# Side-chain swaps in a nanobody against a GUN4 domain

The target is a GUN4 domain-containing protein from cyanobacteria (Cyanophyceae).

Target sequence: MFQNLETLLKAGKWRNADLETWNLMLKLTKREQEGWLRLEDVKNFPRQELRKMDQLWVKYSNGKFGFSVQKQIWLELGGKLDGEYDWNTFTKLGDRVGWRKNGDWLSYNSYTFSTNALSGHLPADRMVGSDYSFLFSRL

Starting nanobody: QVQLQESGGGLVQAGGSLRLSCVASGRTFIYMFFVWFRQAPGKERKFVAAITADGISYAESVKGRFTISRDNAKNTVHLQMNSLKPEDTAVYYCHSKDLRLVEYYWGKGTQVTVSS

Here is the predicted structure of the unmutated complex.
Amino acid sequence: MFQNLETLLKAGKWRNADLETWNLMLKLTKREQEGWLRLEDVKNFPRQELRKMDQLWVKYSNGKFGFSVQKQIWLELGGKLDGEYDWNTFTKLGDRVGWRKNGDWLSYNSYTFSTNALSGHLPADRMVGSDYSFLFSRL
Amino acid sequence: QVQLQESGGGLVQAGGSLRLSCVASGRTFIYMFFVWFRQAPGKERKFVAAITADGISYAESVKGRFTISRDNAKNTVHLQMNSLKPEDTAVYYCHSKDLRLVEYYWGKGTQVTVSS
């Protein structure tokens, strides 16, 4: 299941690896047709598969990218893992990982798909802010 | 390109009600995340309420007074604001995120003024 993701990460194909990560998350939750995850899908996300994807991202980005890197920053900013909607902390996360610049949220094409990006920049911001507290609790 | 247009703001006495609307044009956004923010003069934008296809969230300061809803047939999100207080005075912004794409949109805002 994760061999294509690993190949892309090893080759430094960061945009393709991010898209593959999202496709895998949709597949693991049977949401390929809809193209987005419900809160329930995030709350019940398979832990072992999430950790495997994260381990691959951390390994091949030399600790720069991954859900666990984003989780660490979230916690440092005072983020909780209780599922409560904390838009202010989520906005600070966005600033810290480079999903926002100059007060504006970046579109996908404006992301930096290289190791020159800020720590935690990838995987991309593809969830509702409250979903991240649940996702991070599954790590 | 998506455009968001707010309407329904105005001047109202404390204790009164207003209903804000946000119309999304350009494409149908059944899958979009919608948020109302508000910004008082000289302050940062603050979260008010959010709605997705399967979840609603409110700021603690508006729970029980404000109700967010959506009409997918009209690509419209509403914010019903009851029991309004002078501290609710702000410009209210509609914000949206395309959950399938990493794309973000903002409206230009609508003024709500609550007199005592």

The site is mostly loops, including target residues 34–38, 105–107 and 124–128, with some helical residues such as W87 and Y108. Numbering runs sequentially along each chain, not by an antibody scheme. Every swap is in the nanobody and is made on the current lead, initially the starting design. All structures and binding changes here are computed, not measured.

## 1. V35L

Is the V35L variant predicted to improve on the current lead?

No, it is roughly equal, and the swap is dropped. In CDR1, V35 only grazes the target's Y85, while the longer leucine reaches its W87. That extra hydrophobic contact brings no clear benefit.

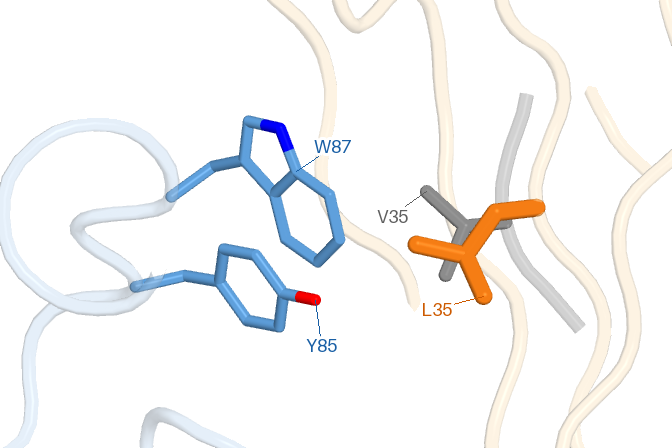
V35L beside target Y85 and W87, with the old side chain gray, the new one orange and target residues blue. Here and below, any dashes link polar atoms that lie close in one sampled model; the text goes by what most predictions agree on, which may be fewer bonds.

## 2. V102I

Does predicted binding get better or worse with V102I?

Most likely neither, so valine stays. In CDR3, V102 forms a backbone-to-backbone hydrogen bond with target Y108 and rests against Y108, Y111 and R126. Isoleucine keeps all this and also touches the target's D125, suggesting that either branched side chain fits.

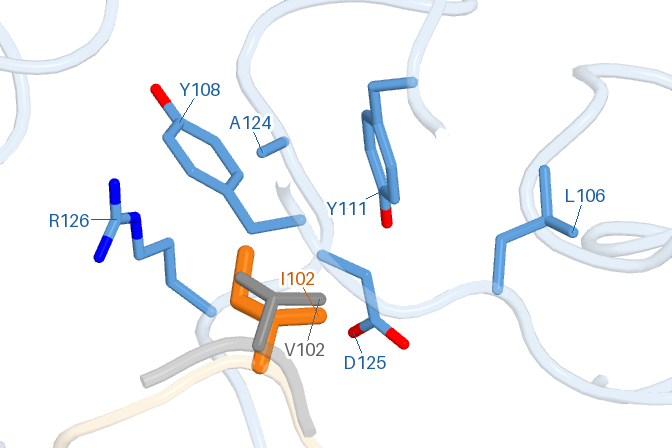
V102I with target Y108, Y111, D125 and R126.

## 3. T52F+K97N

What would you expect T52F+K97N to do to binding?

Probably weaken it greatly, and the pair is discarded. T52 in CDR2 only brushes target V128, whereas K97 in CDR3 forms a salt bridge with target D125 and a hydrogen bond to the M127 backbone. The variant has no reliable modelled pose. Neutral asparagine cannot make that salt bridge, and phenylalanine may crowd its surroundings, so either could be responsible.

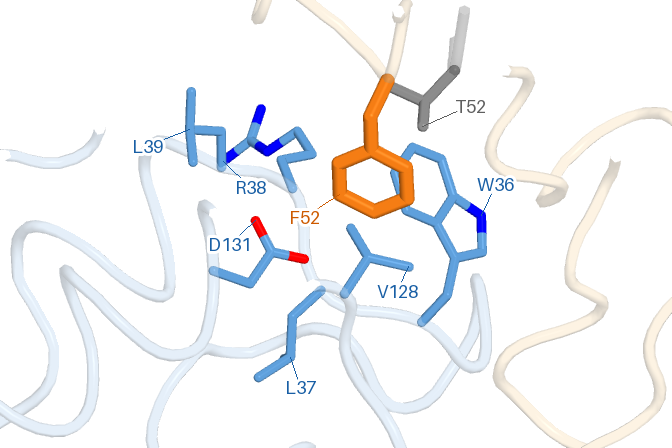
T52F near target W36, L37, R38 and V128.

## 4. S57M+E103M

Is S57M+E103M predicted to bind better, worse or the same?

Worse, so neither swap is kept. In CDR2, M57 retains serine's contact with target Y85 and adds S130. In CDR3, M103 settles against target S107, which glutamate hardly reaches, and the nanobody's V102 gains a contact with target D125. These added contacts do not explain the decline.

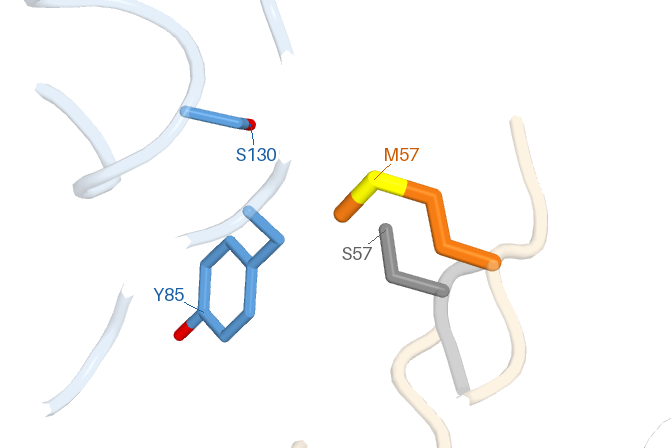
S57M with target Y85 and S130.

## 5. R100E+E103D

Is R100E+E103D a predicted improvement on the current lead?

No, it is a large step backward and is set aside. In CDR3, R100 lies against target G35, and E103 skims target S107 and Y108. No dependable pose emerges after the swaps. Reversing the charge at 100 near the target's E34 could cause repulsion, though shortening the side chain at 103 may also matter.

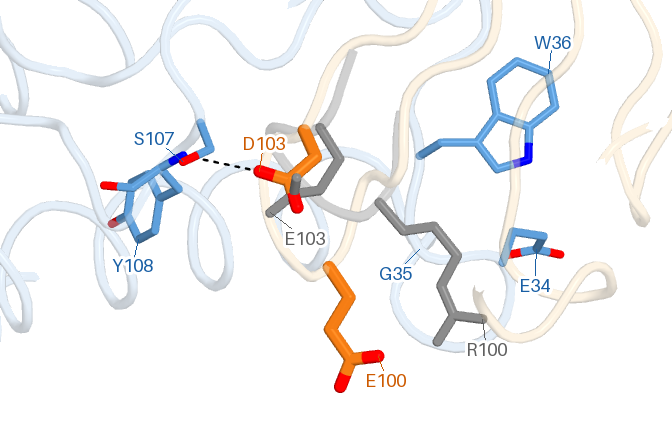
R100E+E103D near target E34, G35, S107 and Y108.

## 6. Y104F

Which way does modelled binding move with Y104F?

It most likely gets worse, so tyrosine stays. Y104 in CDR3 leans on target W105 and L106 and hydrogen-bonds to target D125. With phenylalanine, the pose becomes uncertain. Since only the hydroxyl is removed, that polar group appears to help seat the loop.

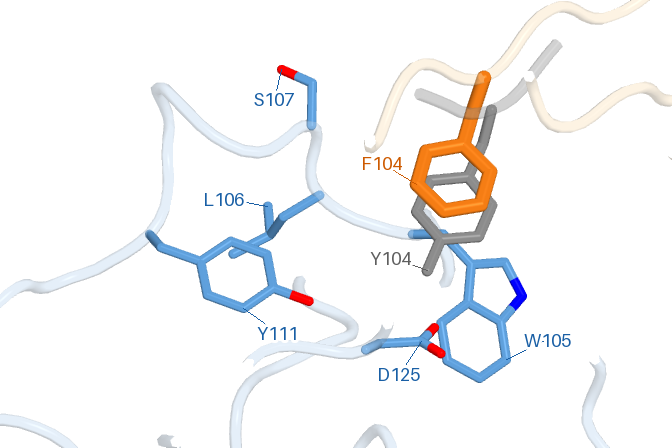
Y104F with target W105, L106 and D125.

## 7. D54E+Y104I

What is D54E+Y104I expected to do to binding strength?

Probably reduce it sharply, and both swaps are dropped. D54 in CDR2 sits against target R38, and glutamate lengthens it while keeping the charge. Isoleucine at 104 removes both the hydroxyl and the ring that meets target W105 and L106. The variant cannot be placed confidently. Given Y104F, position 104 is a plausible cause, but D54E may contribute.

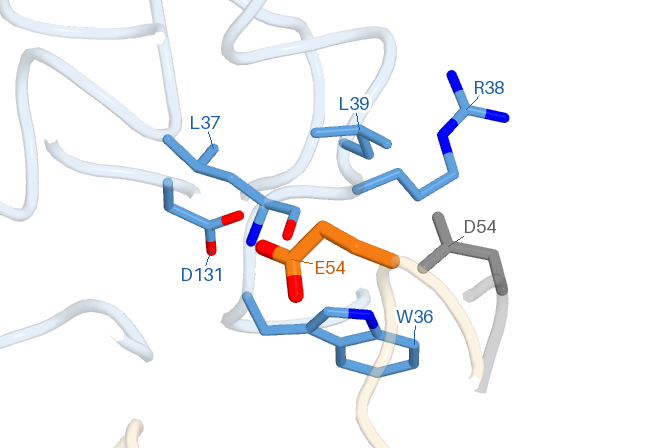
D54E near target W36, R38 and L39.

## 8. D54Y+V102A

Is predicted binding better, worse or unchanged with D54Y+V102A?

Worse, and the current lead stands. Y54 touches target L39 as well as R38, but gives up a negative charge beside that arginine. The small A102 keeps only target R126, losing Y111 and Y108, including the backbone hydrogen bond. The nanobody's E103 picks up target S107 and the Y108 backbone, while its Y104 leaves target L106. CDR3 seems to shift, though either swap could account for the loss.

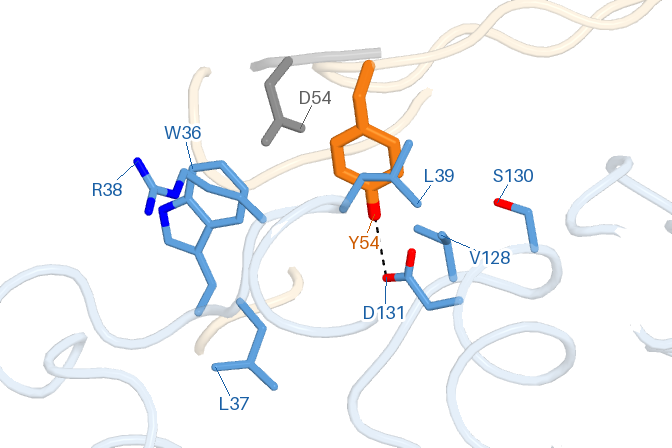
D54Y with target R38 and L39.

## 9. G55R

Is G55R predicted to improve on the current lead?

Yes, by a large margin, and it becomes the current lead. G55 in CDR2 has no stable contact with the target. Arginine forms a salt bridge with target D131, hydrogen-bonds to the L37 backbone and lies along R38, L39 and V128. The nanobody's L99 also gains target V128. Arginine probably suits this spot because its long stem covers hydrophobic surface while its charged tip finds polar partners.

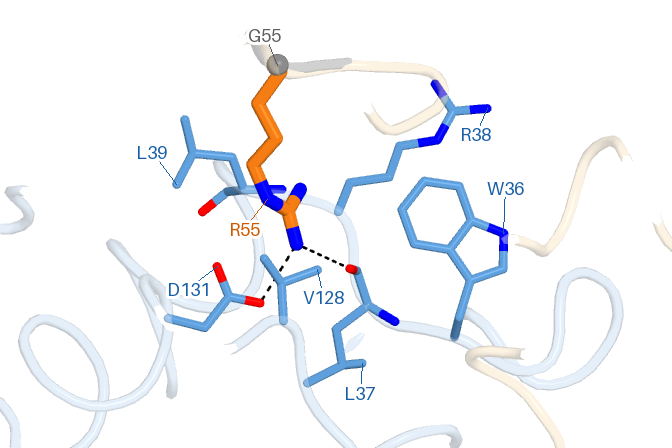
G55R with target L37, R38, L39, V128 and D131.

## 10. V102E+E103V

Does computed binding get better or worse with V102E+E103V?

Worse, most likely, so the pair is not kept. E102 loses valine's packing and its backbone bond to target Y108, and merely grazes S107. V103 gains target W105 and a backbone hydrogen bond to S107, but the nanobody's F33, K97 and R100 each lose a packing contact. An acid may fit poorly near target D125, although the two swaps cannot be separated.

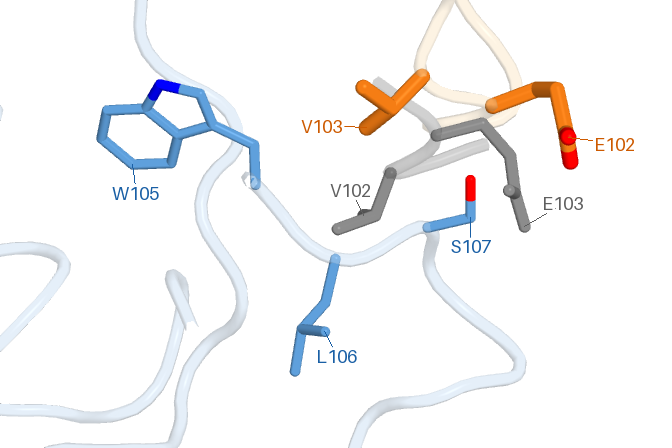
V102E+E103V near target W105, L106 and S107, with the old binder laid onto the new pose.

## 11. S57F+V102I

What would you expect from S57F+V102I?

Probably stronger binding, and this variant becomes the current lead. Where serine touches only target Y85, F57 also covers V128 and S130. I102 keeps valine's contacts, while the nanobody's K97 loses some packing against target D125. V102I alone made little difference on the starting design, so the aromatic ring is the likelier source of the gain, though it is not tested alone.

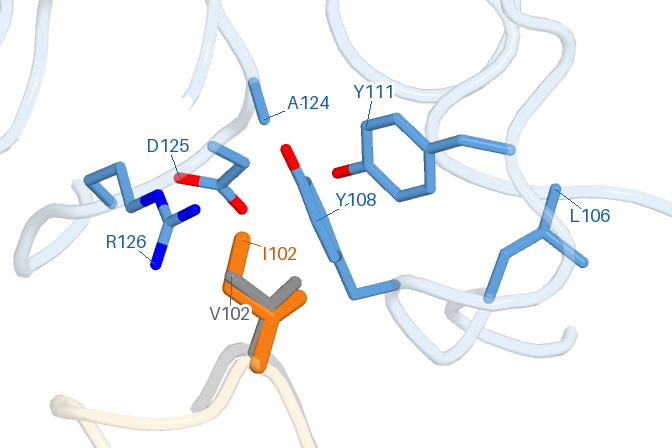
V102I with target Y108, Y111, D125 and R126.

## 12. I102R

Is I102R predicted to be better, worse or the same for binding?

Worse, so isoleucine stays. Arginine touches the same target residues and adds hydrogen bonds to Y111 and the backbones of L106 and D125. However, the backbone pairing with target Y108 disappears, as do hydrogen bonds from the nanobody's K97 to the target's D125 backbone and from its R100 backbone to target R126. The new bonds apparently do not make up for these.

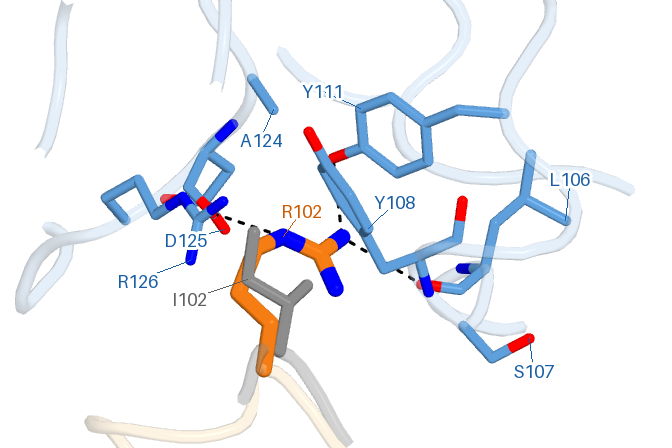
I102R with target L106, Y108, Y111, D125 and R126.

## 13. Y31F+D54G

Is Y31F+D54G a predicted improvement?

No, a step backward, and both swaps are dropped. Y31 in CDR1 rests on target W36, while D54 now touches target W36 and R38 and hydrogen-bonds to the L39 backbone. Neither replacement holds a lasting contact. The nanobody's R55 trades its bond to the target's L37 backbone for one to G83, and both R55 and F57 leave target V128. Despite new contacts from its T52 and R100, CDR2 seems to slip, with neither swap singled out.

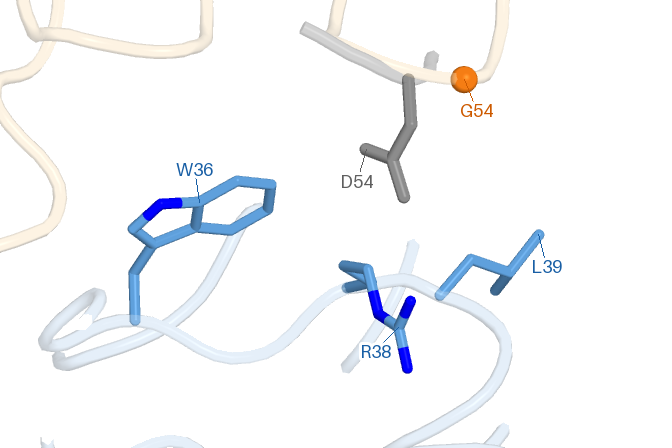
D54G with target W36, R38 and L39.

## 14. F57Y

Does modelled binding get better or worse with F57Y?

Most likely neither, and phenylalanine stays. Tyrosine keeps target Y85 and S130 and adds a hydrogen bond to S130, but loses V128. The polar gain and hydrophobic loss may cancel.

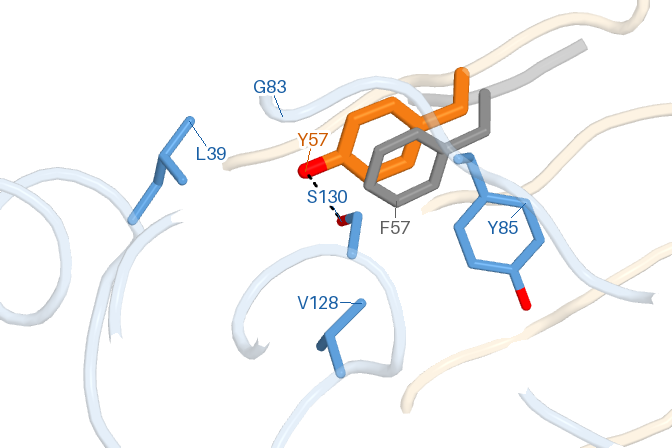
F57Y with target Y85, V128 and S130.

## 15. F33L+L101I

What would you expect F33L+L101I to do to binding?

Probably strengthen it, so both swaps are carried forward. In CDR1, F33 touches target Y85 and V128, whereas the smaller leucine makes no consistent contact. In CDR3, L101 grazes target Y108, and isoleucine grazes R126 too. These contacts do not explain the gain, and neither swap can be credited alone.

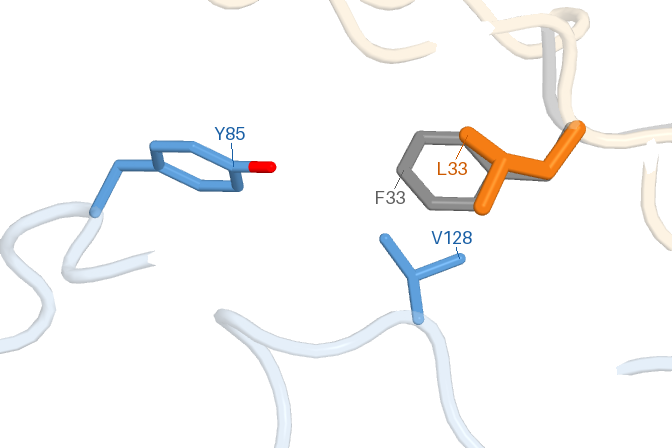
F33L near target Y85 and V128.

## What does this target want from a binder?

The best design carries F33L+G55R+S57F+L101I+V102I. It has a confidently modelled interface and is predicted to bind far better than the start.

Final nanobody: QVQLQESGGGLVQAGGSLRLSCVASGRTFIYMLFVWFRQAPGKERKFVAAITADRIFYAESVKGRFTISRDNAKNTVHLQMNSLKPEDTAVYYCHSKDLRIIEYYWGKGTQVTVSS

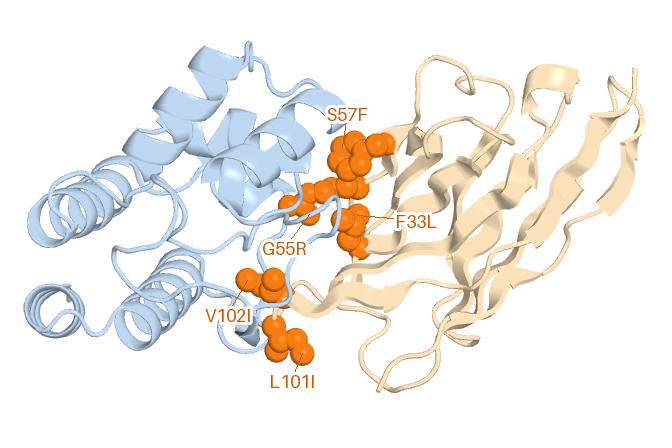
The final complex, with the target pale blue, the binder pale orange and side chains that differ from the start as orange spheres.

In CDR2, the predictions most clearly favor arginine at 55, reaching across target L39 and V128 to D131. They also support an aromatic ring at 57 against target Y85, and retaining D54 beside target R38.

In CDR3, they favor valine or isoleucine at 102, with its backbone paired to target Y108, and tyrosine at 104 against target W105 and L106, although its hydrogen bond to D125 is not seen in the final model. K97 keeps its salt bridge to target D125 and R100 stays by target G35, but both are tested only in paired swaps. The nanobody's Y31, A53 and L99 cover target W36, and its framework F37 and F47 meet target W87.

The predictions argue against removing the hydroxyl at 104 or putting arginine at 102 and, less certainly, against alanine or glutamate at 102 and losing the charges at 54, 97 or 100. Added contacts alone do not ensure better predicted binding, particularly when existing backbone hydrogen bonds are lost.